The site poses a mixed chemical problem: a largely helical surface sets leucine and proline among charged side chains, beside a short loop with polar backbone groups. A binder has to cover the hydrocarbon while satisfying the polar atoms it takes out of water. The target is the THUMP domain of a probable tRNA sulfurtransferase from Acholeplasma laidlawii, and the binder is an antibody Fv. All structures and effects on binding here are computed, and none has been tested experimentally.

Target sequence: DEVIKQLGYVSGIHSFSYIYKTTKDIESIAQLAKEVIQKEVKLPTTFKIETKRTDKNYPLKSLEISQKVASLVLPSFDGLKVEVRNPETVLDIELRSEGTYIYVGK

Starting design: VH: QVELVQSGAEVKKPGESLKISCKGSGYTSKIDLIGWVRQAPGKGLEWMGIIDLDNGNARYSPSFQGQVTISADKSISTAYLQWSSLKASDTAMYYCARIKTADGDLYMAYWGQGTLVTVSS VL: DIALTQPASVSGSPGQSITISCTGTSSDIGGYFVVSWYQQHPGKAPKLMIYEDSKRPSGVSNRFSGSKSGNTASLTISGLQAEDEADYYCSSLDNDIVNFVFGGGTKLTVL

Predicted structure:
Amino acid sequence: DEVIKQLGYVSGIHSFSYIYKTTKDIESIAQLAKEVIQKEVKLPTTFKIETKRTDKNYPLKSLEISQKVASLVLPSFDGLKVEVRNPETVLDIELRSEGTYIYVGK
Amino acid sequence: QVELVQSGAEVKKPGESLKISCKGSGYTSKIDLIGWVRQAPGKGLEWMGIIDLDNGNARYSPSFQGQVTISADKSISTAYLQWSSLKASDTAMYYCARIKTADGDLYMAYWGQGTLVTVSS
Amino acid sequence: DIALTQPASVSGSPGQSITISCTGTSSDIGGYFVVSWYQQHPGKAPKLMIYEDSKRPSGVSNRFSGSKSGNTASLTISGLQAEDEADYYCSSLDNDIVNFVFGGGTKLTVL
């Protein structure tokens, strides 16, 4: 797993974003997602997993990836509540041909 | 070989506390989840809740939230189901199950032998 | 309290095929509906027969098959044998709260 730190700006506030990398299998993605939530997300929160899939040969669609990762993550955190319309926290997954990137959005 | 061994049968009176156990062996997954299932005499299966053995976090069925405590001791691969004050309606068989995943889909792959809890005056 | 509906009982003769249905009755079924099936003989713990709608774990006879259409899952037992007499439960996960739901169970009698 790799961690990439990014500097971002929000209305004059300086912030850092971490981007984490893993393989493309659902269990590895879910395990890294759990670690990301533990490190970067204050609980309790409402949350949503959003997946962008640029690897067109991957057998699962973006929504399927989000649903399967969520099912593996939620048991580990009683402070997570799924909210698709206006979540406080978005966990972003970007599945590419070379691997999967995970980060906390917004 | 995966094996779940539950503690022995219990006979209790209303108001007493109880803690039953489910000890696992032979399982080596990064995702290590144990579920608890109740079966009242002559009735069907009811989901009670799940625990992540790695970090001790539990989630409960709405019907059982606040009614029981699910906990774990990671060092001995054991999950627990606990009542602070038993009721006669808690009389049931209690199963633990090891939860596995196949591509993110969860299912109760292996089951303990069950612990019969009888609560009567 | 049943969120998955199963017939209370089914019966068949040795050698026949029978099918047990499991129909979802909540809105959560329409969004994410993945079913597992469990067999329970009297006095015994349940045993996984089918997961992920149609997959069999190692050691389960290919006489057991699962399928799903819409919000109804089906367990089919072909070549019915006396040992198949048991209670059968379907189960599905409500992802939003990590809450497994069981059907009410179906008693299979082999005549």

HC and LC mark the binder's heavy and light chains, and residues without a prefix belong to the target. Numbering runs sequentially along each chain, without an antibody scheme. Each mutant is built on and compared with the working design, initially the starting Fv.

With HC G104L, engagement with the target likely fades. This CDR-H3 glycine hydrogen-bonds through its backbone to S71, and the mutant has no reliable modelled placement. The loop may need glycine's small size or conformational freedom.

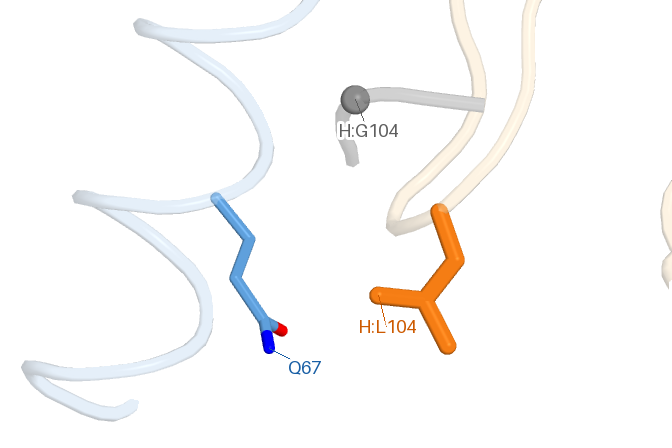
HC G104L near Q67, with the old binder laid onto the new pose, the old side chain gray, the new one orange and target residues blue. Each close-up shows one of several predicted models, with close polar atoms joined by dashes; a bond that most other predictions lack is treated as absent in the text.

Once HC N57Y is introduced, binding is expected to fall sharply. The CDR-H2 asparagine lies against S76, F77 and D78 and hydrogen-bonds to the backbone of P75, S76 and D78. No dependable pose emerges with tyrosine, whose ring probably cannot reproduce that close polar fit.

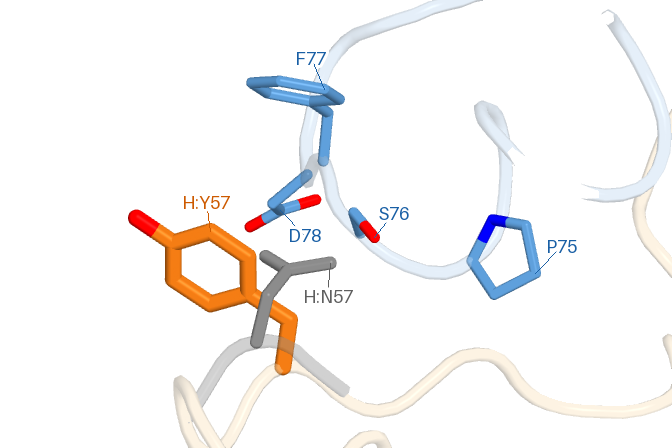
HC N57Y beside P75, S76, F77 and D78.

The predicted effect of HC T101Y/LC V98I is strongly unfavorable. The CDR-H3 threonine rests on E27 and L72, and the CDR-L3 valine on L74 and P75. Both mutations add bulk, so crowding is plausible, but the resulting pose is uncertain and neither can be blamed individually.

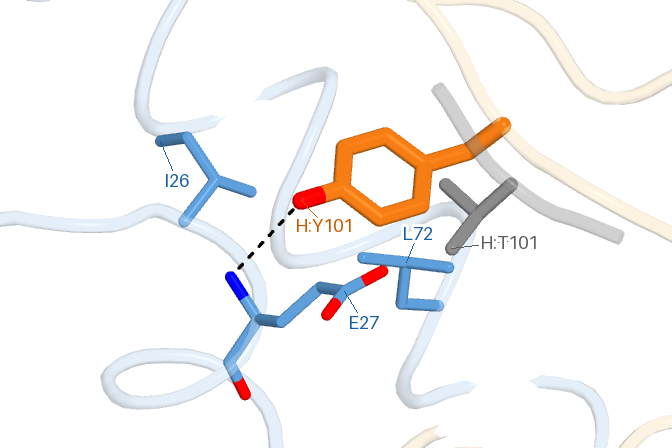
HC T101Y with I26, E27 and L72.

For this binder, LC D96F is predicted to hinder binding. The CDR-L3 aspartate only grazes L74 and V82, and phenylalanine merely brushes those and Q67. Despite a new salt bridge from HC K30 to D1, HC L106 loses L72 and LC Y32 loses Q67. The ring apparently finds too little surface to bury.

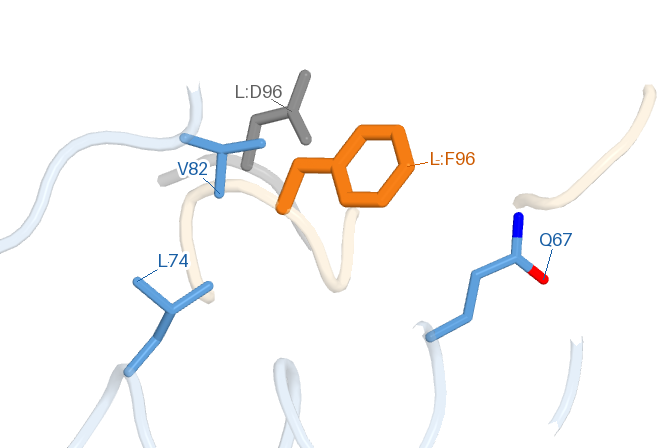
LC D96F near Q67, L74 and V82.

HC N55T likely loosens the hold on the target. Threonine keeps this CDR-H2 position's hydrogen bond to the S76 backbone, so the cost may be indirect: LC I97 gains S71, but HC L106 comes off L72 and LC Y32 off Q67.

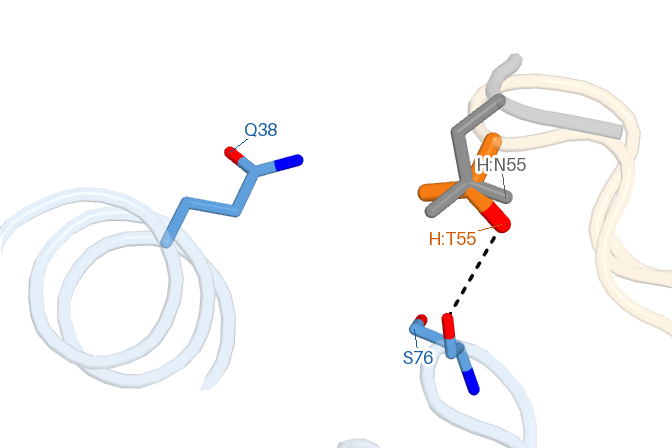
HC N55T with Q38 and S76.

With LC Y32F in place, binding is expected to drop below that of the working design. The CDR-L1 ring still meets Q67 without its hydroxyl. However, HC D103 trades its backbone hydrogen bond to K68 for one to E27, bringing two negative charges together, and LC V98 leaves P75. Those shifts could account for the loss.

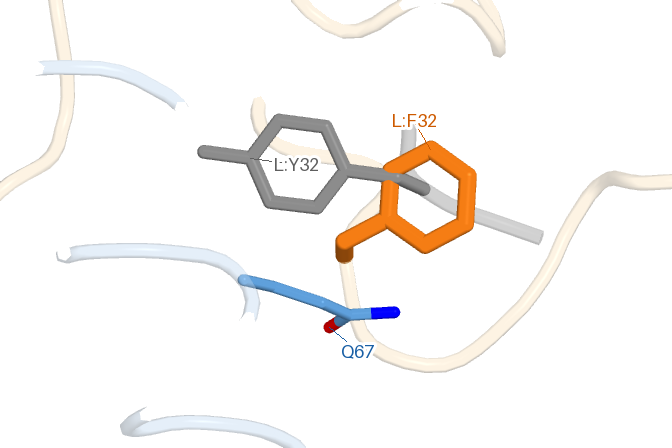
LC Y32F next to Q67.

The computed effect of HC R59L is highly unfavorable. This CDR-H2 arginine leans on L74 and hydrogen-bonds to the backbone of L74, F77 and L80. Leucine has no side-chain donors to offer those carbonyls, which may be why the mutant cannot be placed reliably.

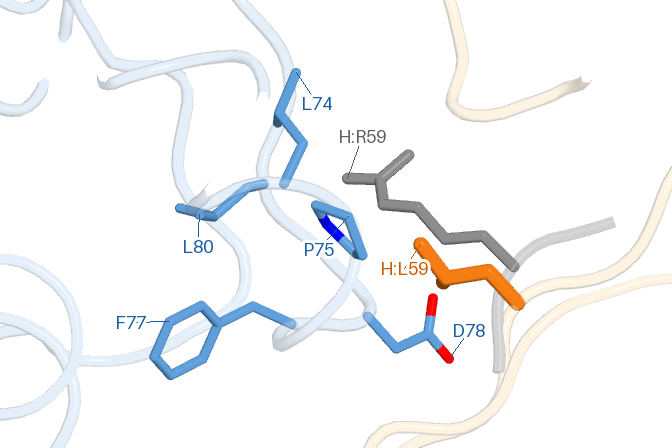
HC R59L with L74, P75, F77, D78 and L80.

HC N57Q hurts predicted binding. Glutamine keeps the amide but carries it one methylene farther out, and the backbone hydrogen bonds give way to glancing contacts with Q38 and P75 through D78. HC G104 also loses its bond to S71. Reach seems to matter here along with the functional group.

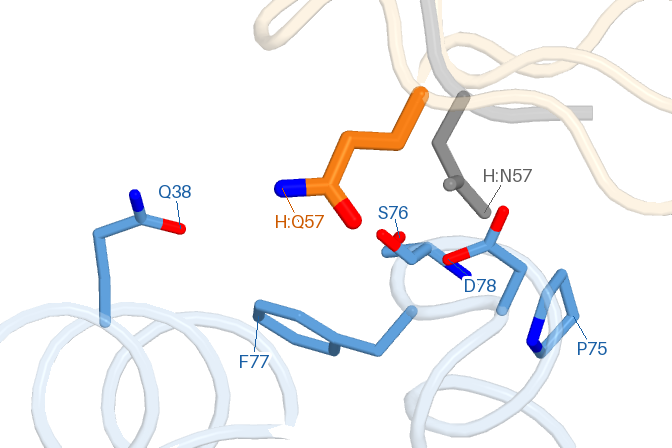
HC N57Q near Q38 and P75 through D78.

Engagement likely weakens greatly with HC R59Y. The model offers no trustworthy pose, and a single hydroxyl on a rigid ring seems a poor substitute for arginine's bonds to the L74, F77 and L80 backbone. Together with the leucine result, this suggests a need for the guanidinium group.

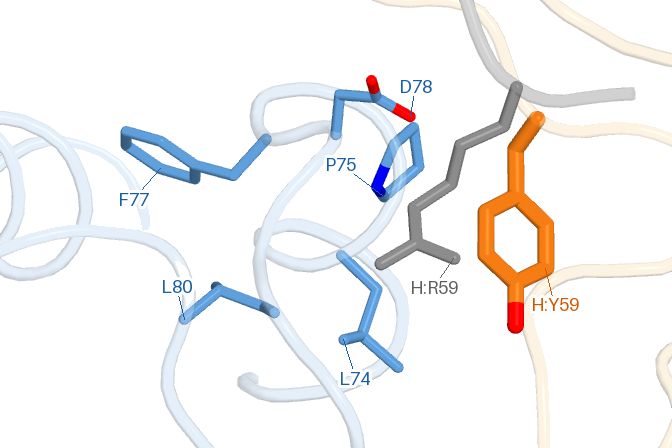
HC R59Y beside L74, P75, F77, D78 and L80.

After HC D54K, binding is expected to stay about level. Neither side chain holds a steady target contact from this CDR-H2 position, which may explain why charge reversal is tolerated. LC N95 gains a hydrogen bond to S71 as HC G104 loses its own, and some packing on L72 goes. The mutation is not kept.

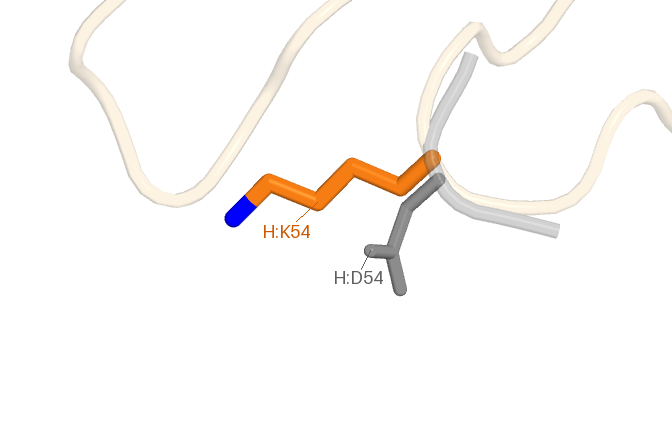
HC D54K, with no target residue close enough to draw.

HC N57V comes out unfavorable for modelled binding. Valine's branched, nonpolar side chain cannot make asparagine's hydrogen bonds to the P75, S76 and D78 backbone, and the pose becomes doubtful. Tyrosine, glutamine and valine all fall short, pointing to a preference for a short amide.

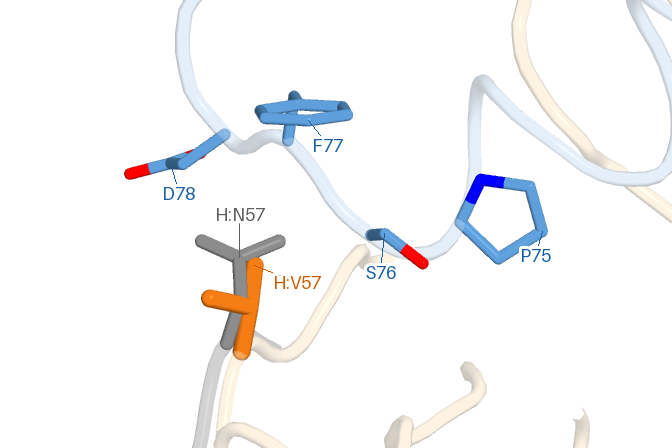
HC N57V with P75, S76, F77 and D78.

In this Fv, HC D52S is predicted to impair binding severely. The CDR-H2 aspartate forms a salt bridge with K34 and both touches and hydrogen-bonds to S76. Serine, shorter and uncharged, presumably cannot serve both partners, and no convincing complex results.

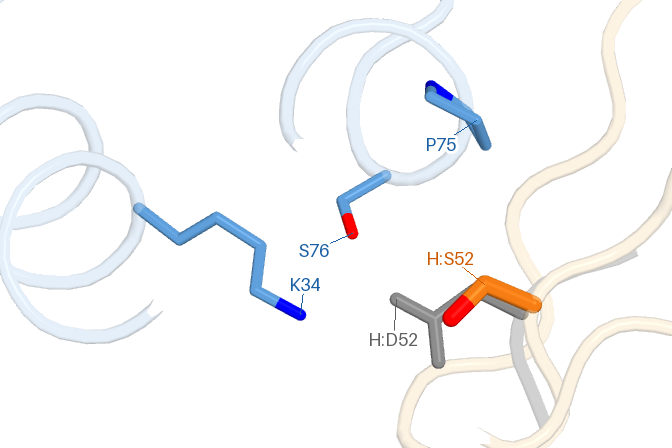
HC D52S near K34, P75 and S76.

With HC I31F/LC Y32F, engagement likely intensifies greatly, and this becomes the working design. In CDR-H1, isoleucine touched only L72, whereas phenylalanine also covers E27, A30 and Q31. The LC ring extends its contact from Q67 to L63 and E64, while HC L106 loses L72. Broad, flat rings plausibly suit these helical faces, including the aliphatic parts of polar side chains. Since LC Y32F alone was unfavorable, the gain could come from HC I31F or from the pairing; HC I31F is untested alone.

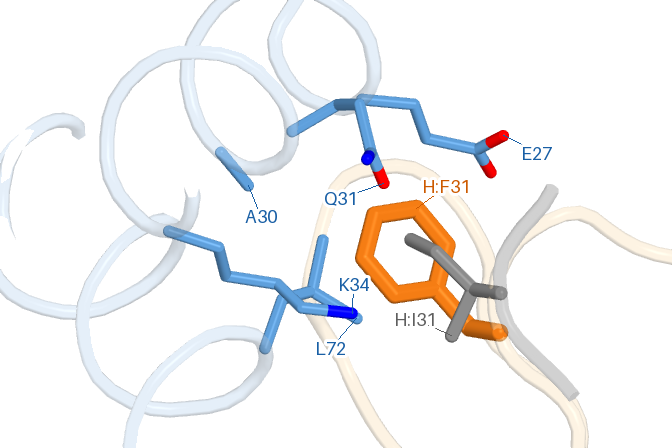
HC I31F with E27, A30, Q31, K34 and L72.

Once HC T101Y/LC G31Y is added, binding is expected to decrease steeply. The threonine sat against E27 and L72, the CDR-L1 glycine had no lasting contact, and the mutant's placement is unreliable. Both mutants containing HC T101Y fare badly, which casts suspicion on that tyrosine without isolating it.

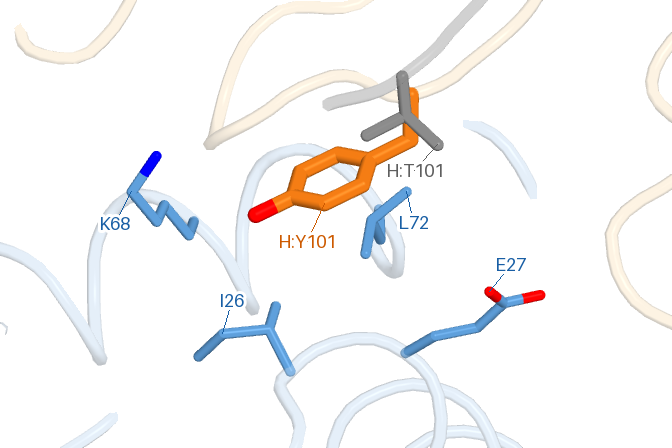
HC T101Y near I26, E27, K68 and L72.

The modelled effect of LC I97V is very unfavorable. The CDR-L3 isoleucine had no persistent target contact, and valine just skims L74. Across the interface, HC N57 exchanges its bonds to the P75 and D78 backbone for one to S76, while HC K30 reaches E27 and K34. The missing methyl group may alter how the Fv sits, though local contacts do not explain so large a loss.

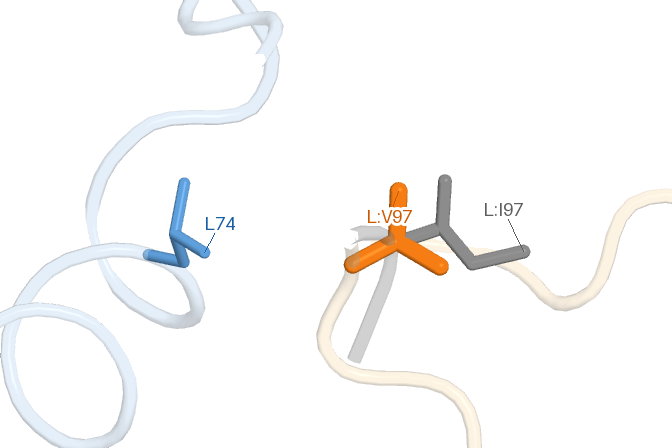
LC I97V beside L74.

For this binder, LC G31S is predicted to help binding, and it joins the working design. Neither glycine nor serine touches the target consistently, and nothing changes elsewhere, so contacts leave the gain unexplained. Serine might restrain CDR-L1 next to LC F32.

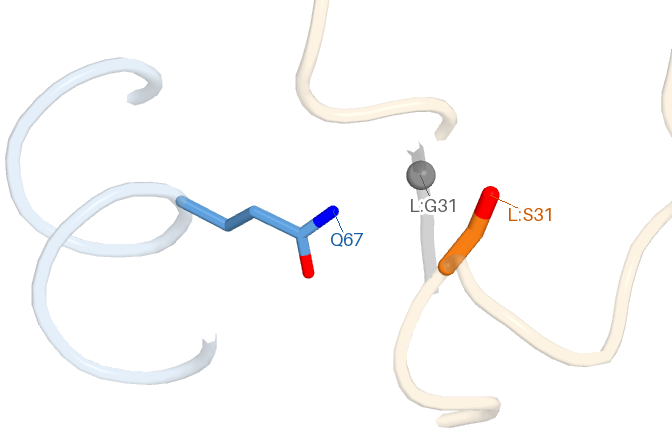
LC G31S near Q67.

HC I99K likely tightens engagement and is carried forward. Isoleucine made no regular target contact from this CDR-H3 position, but lysine hydrogen-bonds to both the backbone and side chain of S71. Elsewhere, HC S29 bonds to E27, HC L33 gains L72 and the HC D52 salt bridge to K34 is picked up again. These additions apparently outweigh contacts lost between HC N57 and D78 and between HC R59 and L74.

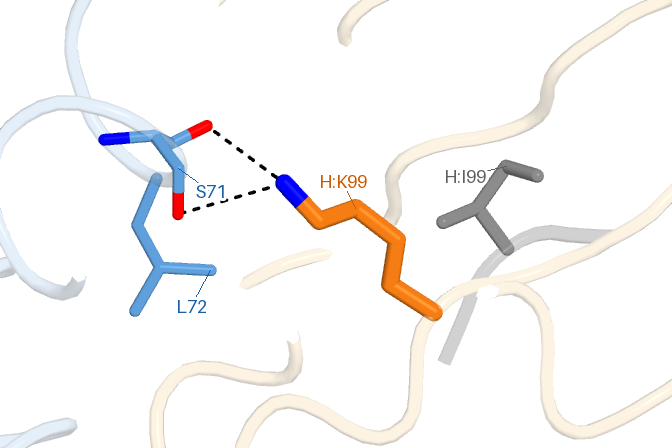
HC I99K with S71 and L72.

The best design overall is HC I31F/HC I99K/LC G31S/LC Y32F. It is predicted to bind far better than the start, and its interface is modelled with confidence.

Final design: VH: QVELVQSGAEVKKPGESLKISCKGSGYTSKFDLIGWVRQAPGKGLEWMGIIDLDNGNARYSPSFQGQVTISADKSISTAYLQWSSLKASDTAMYYCARKKTADGDLYMAYWGQGTLVTVSS VL: DIALTQPASVSGSPGQSITISCTGTSSDIGSFFVVSWYQQHPGKAPKLMIYEDSKRPSGVSNRFSGSKSGNTASLTISGLQAEDEADYYCSSLDNDIVNFVFGGGTKLTVL

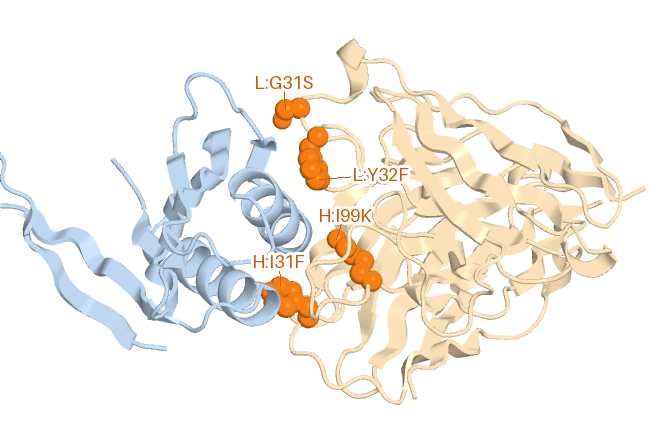
The whole final complex, with the target pale blue, the binder pale orange and side chains that differ from the start as orange spheres.

The predictions favor a binder that meets the region from L74 to L80 with precisely sized polar groups. That means aspartate at HC 52 for S76 and nearby K34, asparagines at HC 55 and HC 57 for the backbone around P75 and S76, and arginine at HC 59 for the backbone of L74, F77 and L80. A long donor, lysine at HC 99, suits S71.

Around these, the models favor phenylalanines together at HC 31 and LC 32, one covering E27, A30, Q31 and L72 and the other L63, E64 and Q67. Aliphatic side chains at HC 33, HC 50, LC 97 and LC 98 cover the patch around L72, L74 and P75, with isoleucine much preferred to valine at LC 97. Glycine at HC 104 and serine at LC 31 are favored, perhaps for loop shape.

The predictions argue against replacing the CDR-H2 hydrogen-bonding residues, even conservatively, against phenylalanine at LC 96 or LC Y32F alone, and more tentatively against tyrosine at HC 101. Added hydrophobic bulk seems useful only where it finds a surface to lie on and leaves the polar network in place.